The target is the bacterial nitrite reductase small subunit NirD: MQFSQSIATTWITVCSLEDIIPNTGVCALVNDQQVAIFRVGQDQLYAIDNYDPFSKAYVLSRGIVGDRNGIPKVASPIYKQNFNLKTGECFDDSAVTIRTFAVQLIDNQVQIGLS

The starting antibody Fv, with heavy (H:) and light (L:) chains each numbered sequentially (unprefixed residues are the target's): VH: QVQLTESGPGLVAPSQSLSITCTVSGFSLTDYLVHWVRQPPGKGLEWLVVIYSDGDTNYNSALKSRLSISKDNSKSQVFLKMNSLQTDDTAMYYCARGMLMDYWGQGTTLTVSS VL: DIELTQSPATLSVTPGDSVSLSCRASQSVRRYLHWYQQKSHESPRLLIKYASELMSGIPSRFSGSGSGTDFTLSINSVETEDFGMYFCQQDYSDPYTFGGGTKLEIK

This is the structural model for those sequences.
């Protein structure tokens, strides 16, 4: 039996859900990568790179959470660019994309998936 | 249609100042940042400066003392000024849209010669 | 400043050949490495963003790989329209810098 490809995901627990105030973000260091983790509403979680490519600073966890037409987003605290929390795409510069991370909630623990 | 068009003086004497204009269409300067990049004849590309949508700027530190950038959002124009020109400032000057420079103008040639 | 070293300086090939162009950064730029094509008397054109993401409208014979310090642009079966200059560029650290370029020319 031949298997052409598989992708392993390693899950790392970073905090409990209650450590993230609703509609805010926190930063976690996950395998030497700064990950911004956002809680939208009660239990919707999104994870993106904390690095803001416009300001060259690791600040996105401190951004303002909101939405655009029902799509969750974060505005950078420096130059105010808006990033789609689902896709990492920048609403304000269509070619710019930031990395997203898999995130899950297991037994009230927030976990980040690494490939 | 996204377009950028550079215009400038063409020929300038040493020690004088350069003023070049980038006129944009198909997007708003309130949405996109704009870069200036130059290319000396037969050589590579050198980043000069960026102006962000909110008007903040970031300069190549090697040239910062001689450069200034500004814009007029209502006229869709970005302005580059460079002082104290020398012959090694001879180059094609481009403006480019967005962090990744996904659209470029055709460039305008500057020759610095006495 | 982050220095980007491109090699080789010149590639002489026949249409139909497959080629690889190298870009090496003096320190990590993570994935913030982009590739541009510049044909004679034209402006640069963005081909690949973030090391490996092909821009819309770019032929699938182009691909990119790498992260950190070592990056590769590959062209599978070069076509006559592909001849020209290729530059890598980083926007991870100020100032933004370009590699010196690789000239792809007909043998």
């Amino acid at each position: 039996m031949q298997f052409s490809q598989s992708i392993a995901t390693t899950w790392i627990t970073v905090c409990s859900l209650e450590d993230i105030i609703p509609n805010t973000g926190v930063c976690a260091l996950v395998n030497d990568q700064q990950v911004a983790i956002f809680r939208v509403g009660q239990d919707q979680l999104y994870a993106i790179d904390n690095y803001d490519p416009f300001s060259k600073a690791y600040v996105l966890s401190r951004g303002i959470v909101g939405d655009r037409n029902g799509i969750p987003k974060v505005a950078s605290p420096i130059y105010k660019q808006n990033f789609n929390l689902k896709t990492g795409e920048c609403f304000d510069d269509s070619a710019v994309t930031i990395r997203t991370f898999a995130v899950q909630l297991i037994d009230n623990q927030v976990q980040i998936g690494l490939s | 249609q996204v377009q950028l068009t550079e215009s400038g003086p063409g020929l300038v004497a040493p020690s004088q100042s350069l003023s070049i204009t980038c006129t944009v269409s198909g997007f708003s300067l309130t949405d996109y940042l704009v870069h200036w990049v130059r290319q000396p004849p037969g050589k590579g590309l050198e980043w000069l400066v960026v102006i962000y949508s909110d008007g903040d700027t970031n300069y190549n530190s090697a040239l910062k003392s001689r450069l200034s950038i500004s814009k007029d959002n209502s006229k869709s124009q970005v302005f580059l000024k460079m002082n104290s020109l020398q012959t090694d400032d001879t180059a094609m000057y481009y403006c480019a849209r967005g962090m990744l420079m996904d659209y470029w103008g055709q460039g305008t040639t500057l020759t610095v010669s006495s | 400043d982050i220095e980007l070293t491109q090699s080789p300086a010149t590639l002489s090939v026949t249409p139909g050949d497959s080629v690889s162009l190298s870009c090496r950064a003096s320190q990590s730029v993570r994935r913030y490495l982009h590739w541009y094509q510049q044909k004679s008397h034209e402006s640069p054109r963005l081909l690949i963003k973030y090391a490996s993401e092909l821009m819309s409208g770019i032929p699938s014979r182009f691909s990119g790989s790498g992260s950190g310090t070592d990056f590769t642009l590959s062209i599978n079966s070069v076509e006559t329209e592909d001849f020209g200059m290729y530059f890598c560029q980083q926007d991870y650290s100020d100032p933004y810098t370009f590699g010196g370029g690789t000239k792809l020319e007909i043998k």

All structures and binding effects here are computed predictions, not measurements.

Q: The starting design is our first template. Its framework residue L:K49 hydrogen-bonds to the backbone of A95. If we make L:K49W, do we lose predicted affinity?

A: Yes, it falls sharply, and no reliable pose emerges. A rigid indole probably cannot reach that backbone as a slender lysine does.

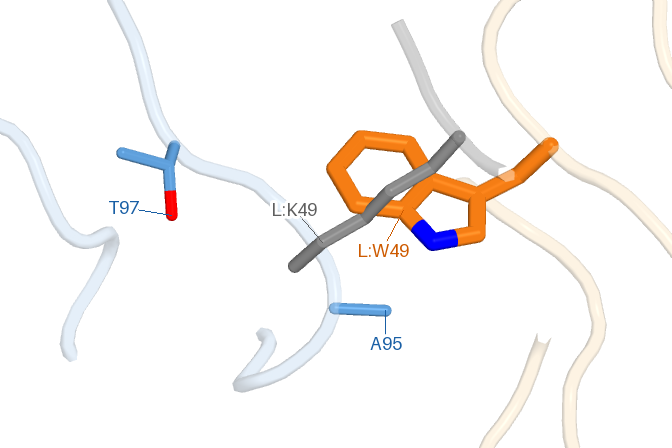
L:K49W near A95 and T97, with the old side chain gray, the new one orange and target residues blue. Each close-up shows one of several predicted models, with close polar atoms joined by dashes; the discussion ignores those that don't recur across predictions.

Q: H:Y52, in CDR-H2, grazes F54 and Y79. True or false: relative to the template, H:Y52D is predicted to favor binding.

A: False; it strongly disfavors modelled binding, leaving the pose uncertain. A short, charged side chain may be a poor neighbor for these aromatic rings.

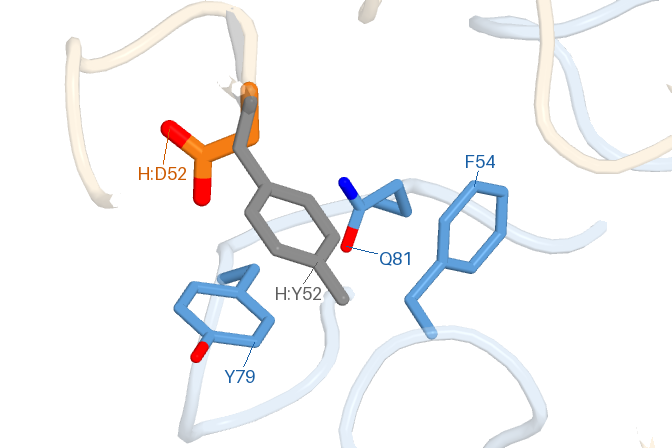
H:Y52D overlaid on the template pose, with F54, Y79 and Q81.

Q: L:Y96, in CDR-L3, packs against K56 and hydrogen-bonds to it. What's the predicted binding outcome of L:Y96W?

A: An improvement, so this becomes the template. The tryptophan only brushes K56, and both the L:D91 backbone bond to K56 and the H:L100 packing on V96 disappear. However, L:D94 gains a salt bridge with K56, which may outweigh those losses.

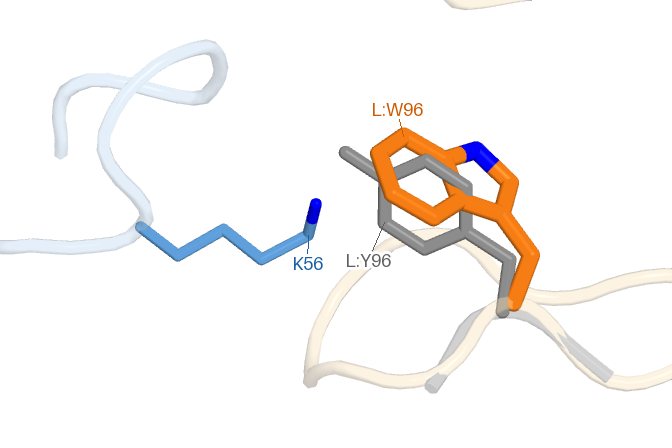
L:Y96W beside K56.

Q: L:Y92, in CDR-L3, packs on Y51, bonds to it through the backbone and hydrogen-bonds to Y58. True or false: L:Y92R makes the antibody a weaker predicted binder.

A: True, much weaker, with no dependable pose. Arginine can donate hydrogen bonds, but likely cannot replace the ring's fit against Y51.

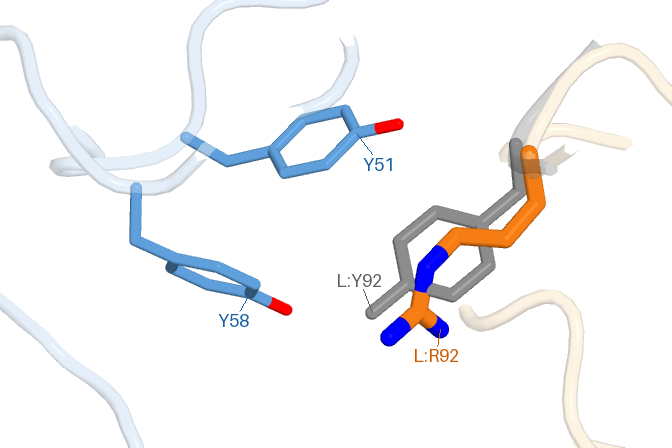
L:Y92R overlaid on the template pose, with Y51 and Y58.

Q: H:R97, in CDR-H3, lightly touches S94, while L:R30, in CDR-L1, forms a salt bridge with D49. If we make H:R97W+L:R30F, do we lose predicted affinity?

A: Yes, a great deal, and the complex cannot be placed with confidence. Two positive charges give way to bulky rings together, so neither substitution can be singled out.

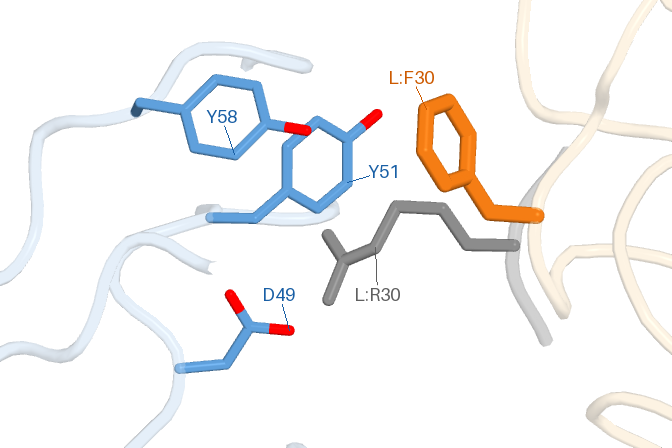
L:R30F overlaid on the template pose, with D49, Y51 and Y58.

Q: L:Y32, in CDR-L1, rests against Y51. True or false: L:Y32W would favor binding in the model.

A: False; predicted binding is far poorer, and the pose is unresolved. The larger ring system may not fit beside Y51.

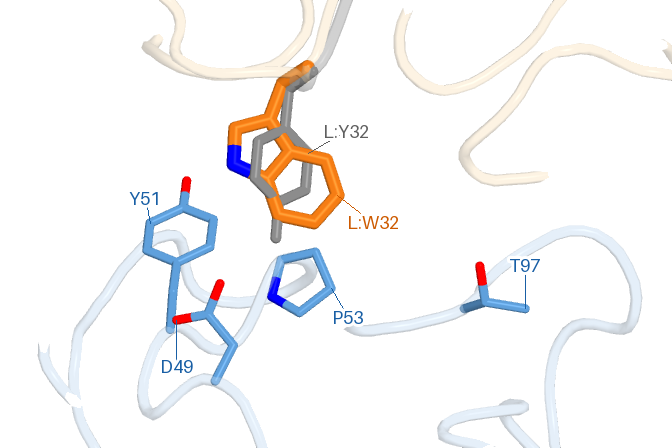
L:Y32W overlaid on the template pose, with D49, Y51, P53 and T97.

Q: Staying with that tyrosine against Y51, what's the predicted outcome of L:Y32F?

A: A large reduction. The pose shifts, the phenylalanine finds no stable contact, and L:Y50 stops packing on T97. With tryptophan also disfavored, the site seems to need tyrosine's size and its hydroxyl, although the contacts do not reveal what the hydroxyl does.

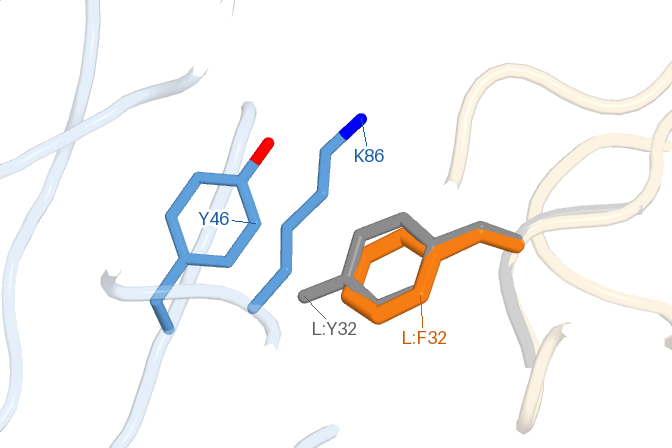
L:Y32F with Y46 and K86, the old binder overlaid on the new pose.

Q: In the current template, H:Y52 grazes F54 and K56. True or false: H:Y52M weakens predicted binding.

A: True, and severely, with no trustworthy pose. Methionine is uncharged, so aspartate's charge cannot be the whole story at this position. The tyrosine ring itself may matter.

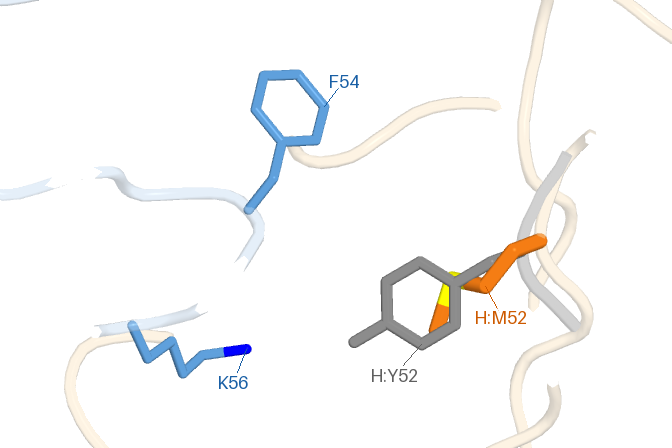
H:Y52M overlaid on the template pose, with F54 and K56.

Q: L:R30 still pairs with D49. If we make L:R30N alone, do we lose predicted affinity?

A: No, it is about the same, and the template stays. The asparagine makes no lasting contact, which suggests that this salt bridge contributes little.

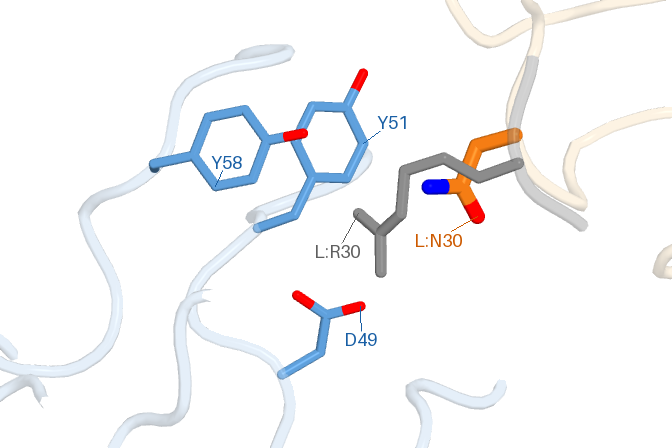
L:R30N with D49, Y51 and Y58.

Q: L:Y50, in CDR-L2, packs on T97 and hydrogen-bonds to its backbone. True or false: L:Y50E is expected to favor binding.

A: False; expected binding drops steeply, and no firm pose is found. Glutamate lacks both the ring and a hydrogen-bond donor, and its charge probably suits this rather acidic surface badly.

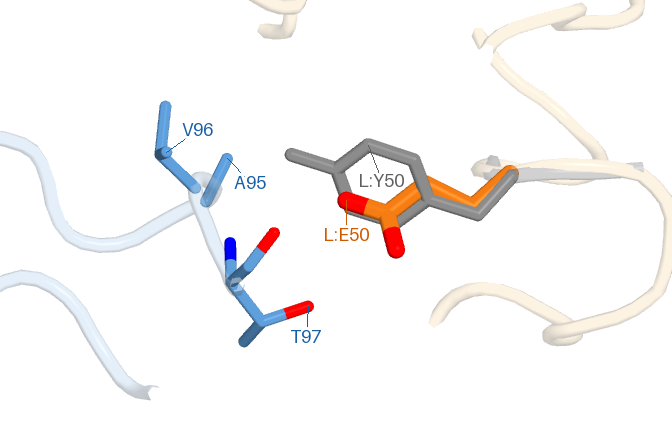
L:Y50E overlaid on the template pose, with A95, V96 and T97.

Q: H:Y32, in CDR-H1, packs on D93 and hydrogen-bonds to the side chain and backbone of S94. What's the predicted outcome of H:Y32R?

A: A reduction. The arginine bonds to the backbone of D92 but forms no salt bridge, despite the nearby aspartates. That seems a poor exchange for the tyrosine's contacts, including its packing on D93.

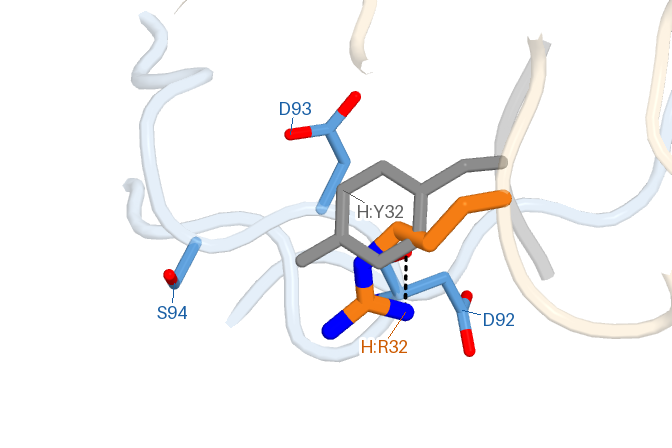
H:Y32R with D92, D93 and S94.

Q: H:L100, in CDR-H3, lies against A95, and L:R31, in CDR-L1, bonds to the T97 backbone. True or false: H:L100Y+L:R31F gives a weaker predicted binder.

A: True, far weaker, and its placement is uncertain. Tyrosine could crowd A95, and phenylalanine cannot donate arginine's hydrogen bond, so either or both may be responsible.

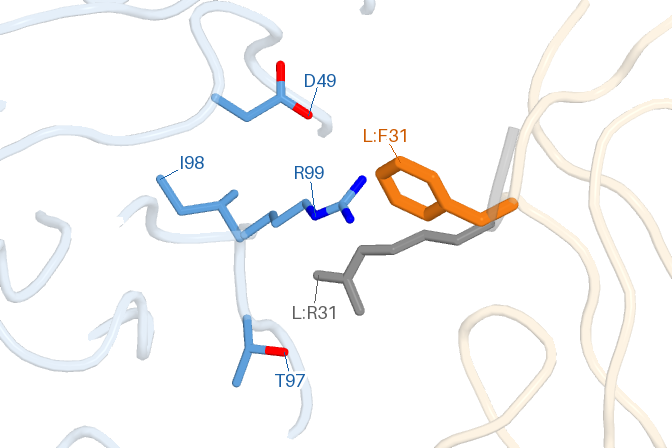
L:R31F overlaid on the template pose, with D49, T97, I98 and R99.

Q: Return to H:Y52 and its light touch on F54 and K56. If we make H:Y52D, now alongside L:W96, do we lose predicted affinity?

A: Yes, heavily again, without a credible pose. Even the nearby positive K56 does not rescue aspartate. Sparse contacts evidently need not mean a dispensable residue.

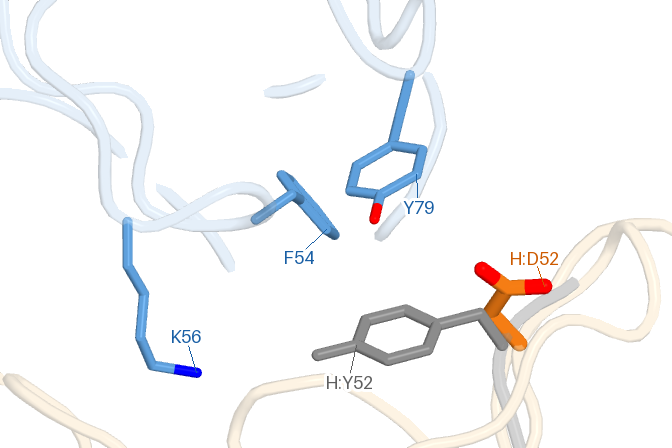
H:Y52D overlaid on the template pose, with F54, K56 and Y79.

Q: H:Y32 contacts D93 and S94, and L:K49 bonds to the A95 backbone. True or false: H:Y32R+L:K49H would favor predicted binding.

A: False; it is strongly disfavored, and no pose is well supported. H:Y32R alone did less harm, so histidine probably adds to the damage, perhaps by falling short of A95.

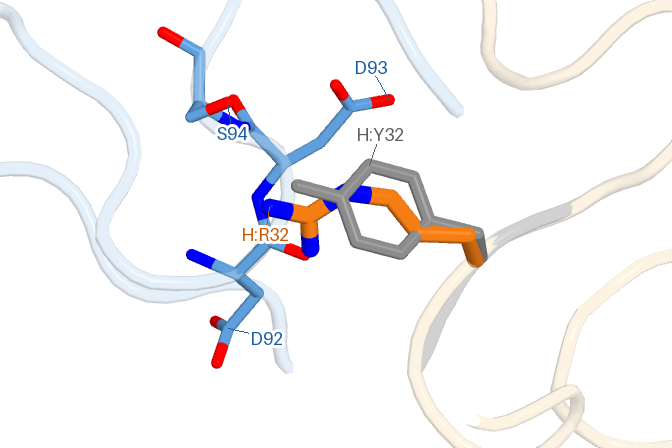
H:Y32R overlaid on the template pose, with D92, D93 and S94.

Q: H:M99, in CDR-H3, packs on F54 and V96, and its backbone bonds to D93. What's the predicted outcome of H:M99L?

A: An improvement, and the template now carries it. Leucine keeps those contacts and also packs on P53, so its branched shape likely fills this hydrophobic patch better. The gain comes even though H:D31 now lies near the like-charged D92.

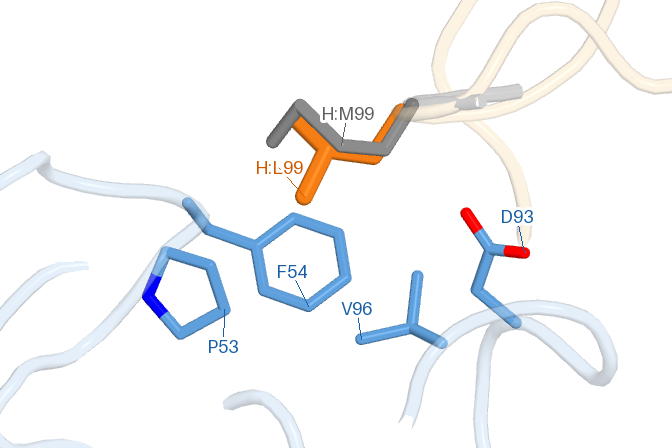
H:M99L with P53, F54, D93 and V96.

Q: H:D31, in CDR-H1, sits close to the negative D92. True or false: H:D31S weakens predicted binding.

A: False; it barely shifts, and the substitution is not kept. Serine removes the like-charge pairing and bonds to the D92 backbone, so the repulsion was presumably mild.

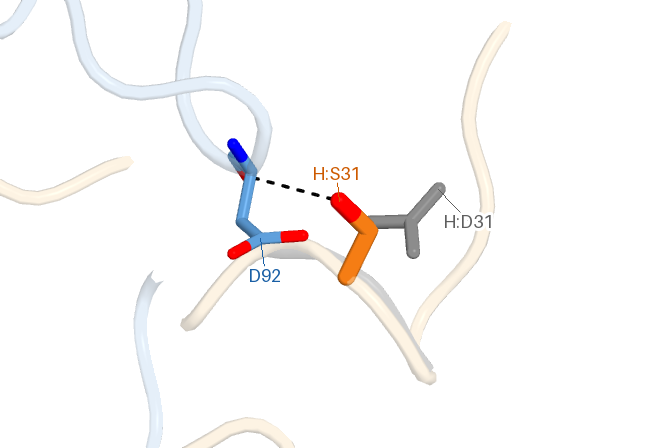
H:D31S beside D92.

Q: H:Y32 still packs on D93 and bonds to S94. If we make H:Y32L, do we lose predicted affinity?

A: No, it is roughly maintained, and the template is unchanged. Leucine keeps the D93 packing without bonding to S94, and H:D31 no longer sits close to D92. Since arginine lost that packing and fared worse, packing may matter more here than hydrogen bonding.

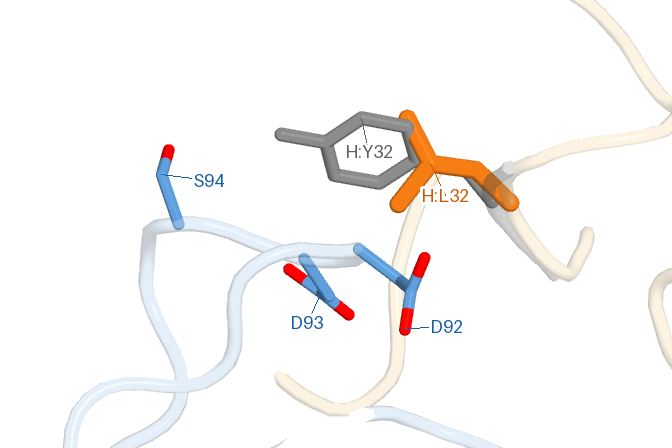
H:Y32L with D92, D93 and S94.

Q: H:Y32 has those same contacts, and H:D54, in CDR-H2, just brushes Y79. True or false: H:Y32L+H:D54G would favor predicted binding.

A: True, and both are adopted. Leucine again packs on D93, the glycine has no consistent contact, and H:Y52 now packs on F54. The H:D56 hydrogen bond to Y79, the H:D102 packing on A95 and the closeness of H:D31 to D92 all go. Because H:Y32L alone was neutral, the gain points to H:D54G, at least in this pairing. Glycine may let the loop settle H:Y52 against F54.

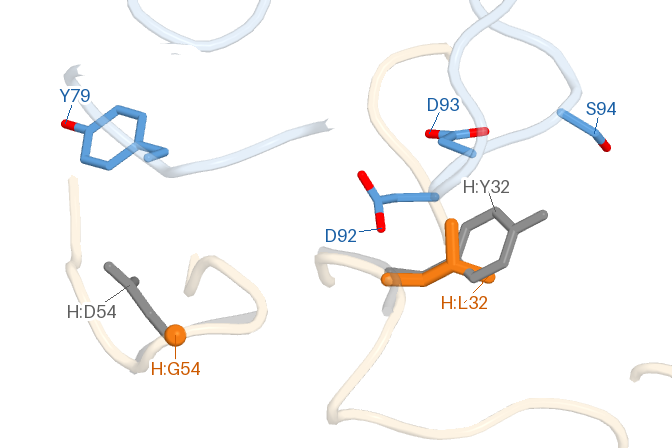
H:Y32L+H:D54G with Y79, D92, D93 and S94.

The best design overall carries H:Y32L+H:D54G+H:M99L+L:Y96W. It is predicted to bind far better than the start, with a confidently modelled interface: VH: QVQLTESGPGLVAPSQSLSITCTVSGFSLTDLLVHWVRQPPGKGLEWLVVIYSGGDTNYNSALKSRLSISKDNSKSQVFLKMNSLQTDDTAMYYCARGLLMDYWGQGTTLTVSS VL: DIELTQSPATLSVTPGDSVSLSCRASQSVRRYLHWYQQKSHESPRLLIKYASELMSGIPSRFSGSGSGTDFTLSINSVETEDFGMYFCQQDYSDPWTFGGGTKLEIK

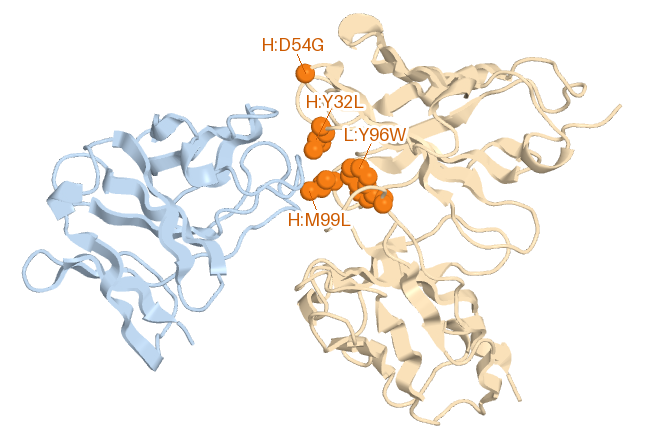
The final complex, with the target pale blue, the binder pale orange and side chains that differ from the start as orange spheres.

Against NirD, the predictions favor hydrophobic and aromatic packing on its loops. The patch of P53, F54 and V96 prefers leucine to methionine at H:99, with H:L33 and H:Y52 also covering F54, and glycine at H:54 appears to help. Y51 is best served by tyrosines at L:32 and L:92. K56 suits tryptophan at L:96 together with aspartate at L:94.

Along the stretch from D93 to T97, the predictions favor tyrosine or leucine at H:32 for packing, and keeping L:K49 and L:Y50 to bond with the target's backbone. H:L100 and L:R31 also contact this stretch, but were changed only together. The L:R30 salt bridge and the charge at H:31 seem to matter little.

The predictions argue against replacing H:Y52, L:Y32, L:Y50 or L:Y92, against a bulky ring at L:49, and against adding arginine at H:32 merely because the nearby target surface is acidic.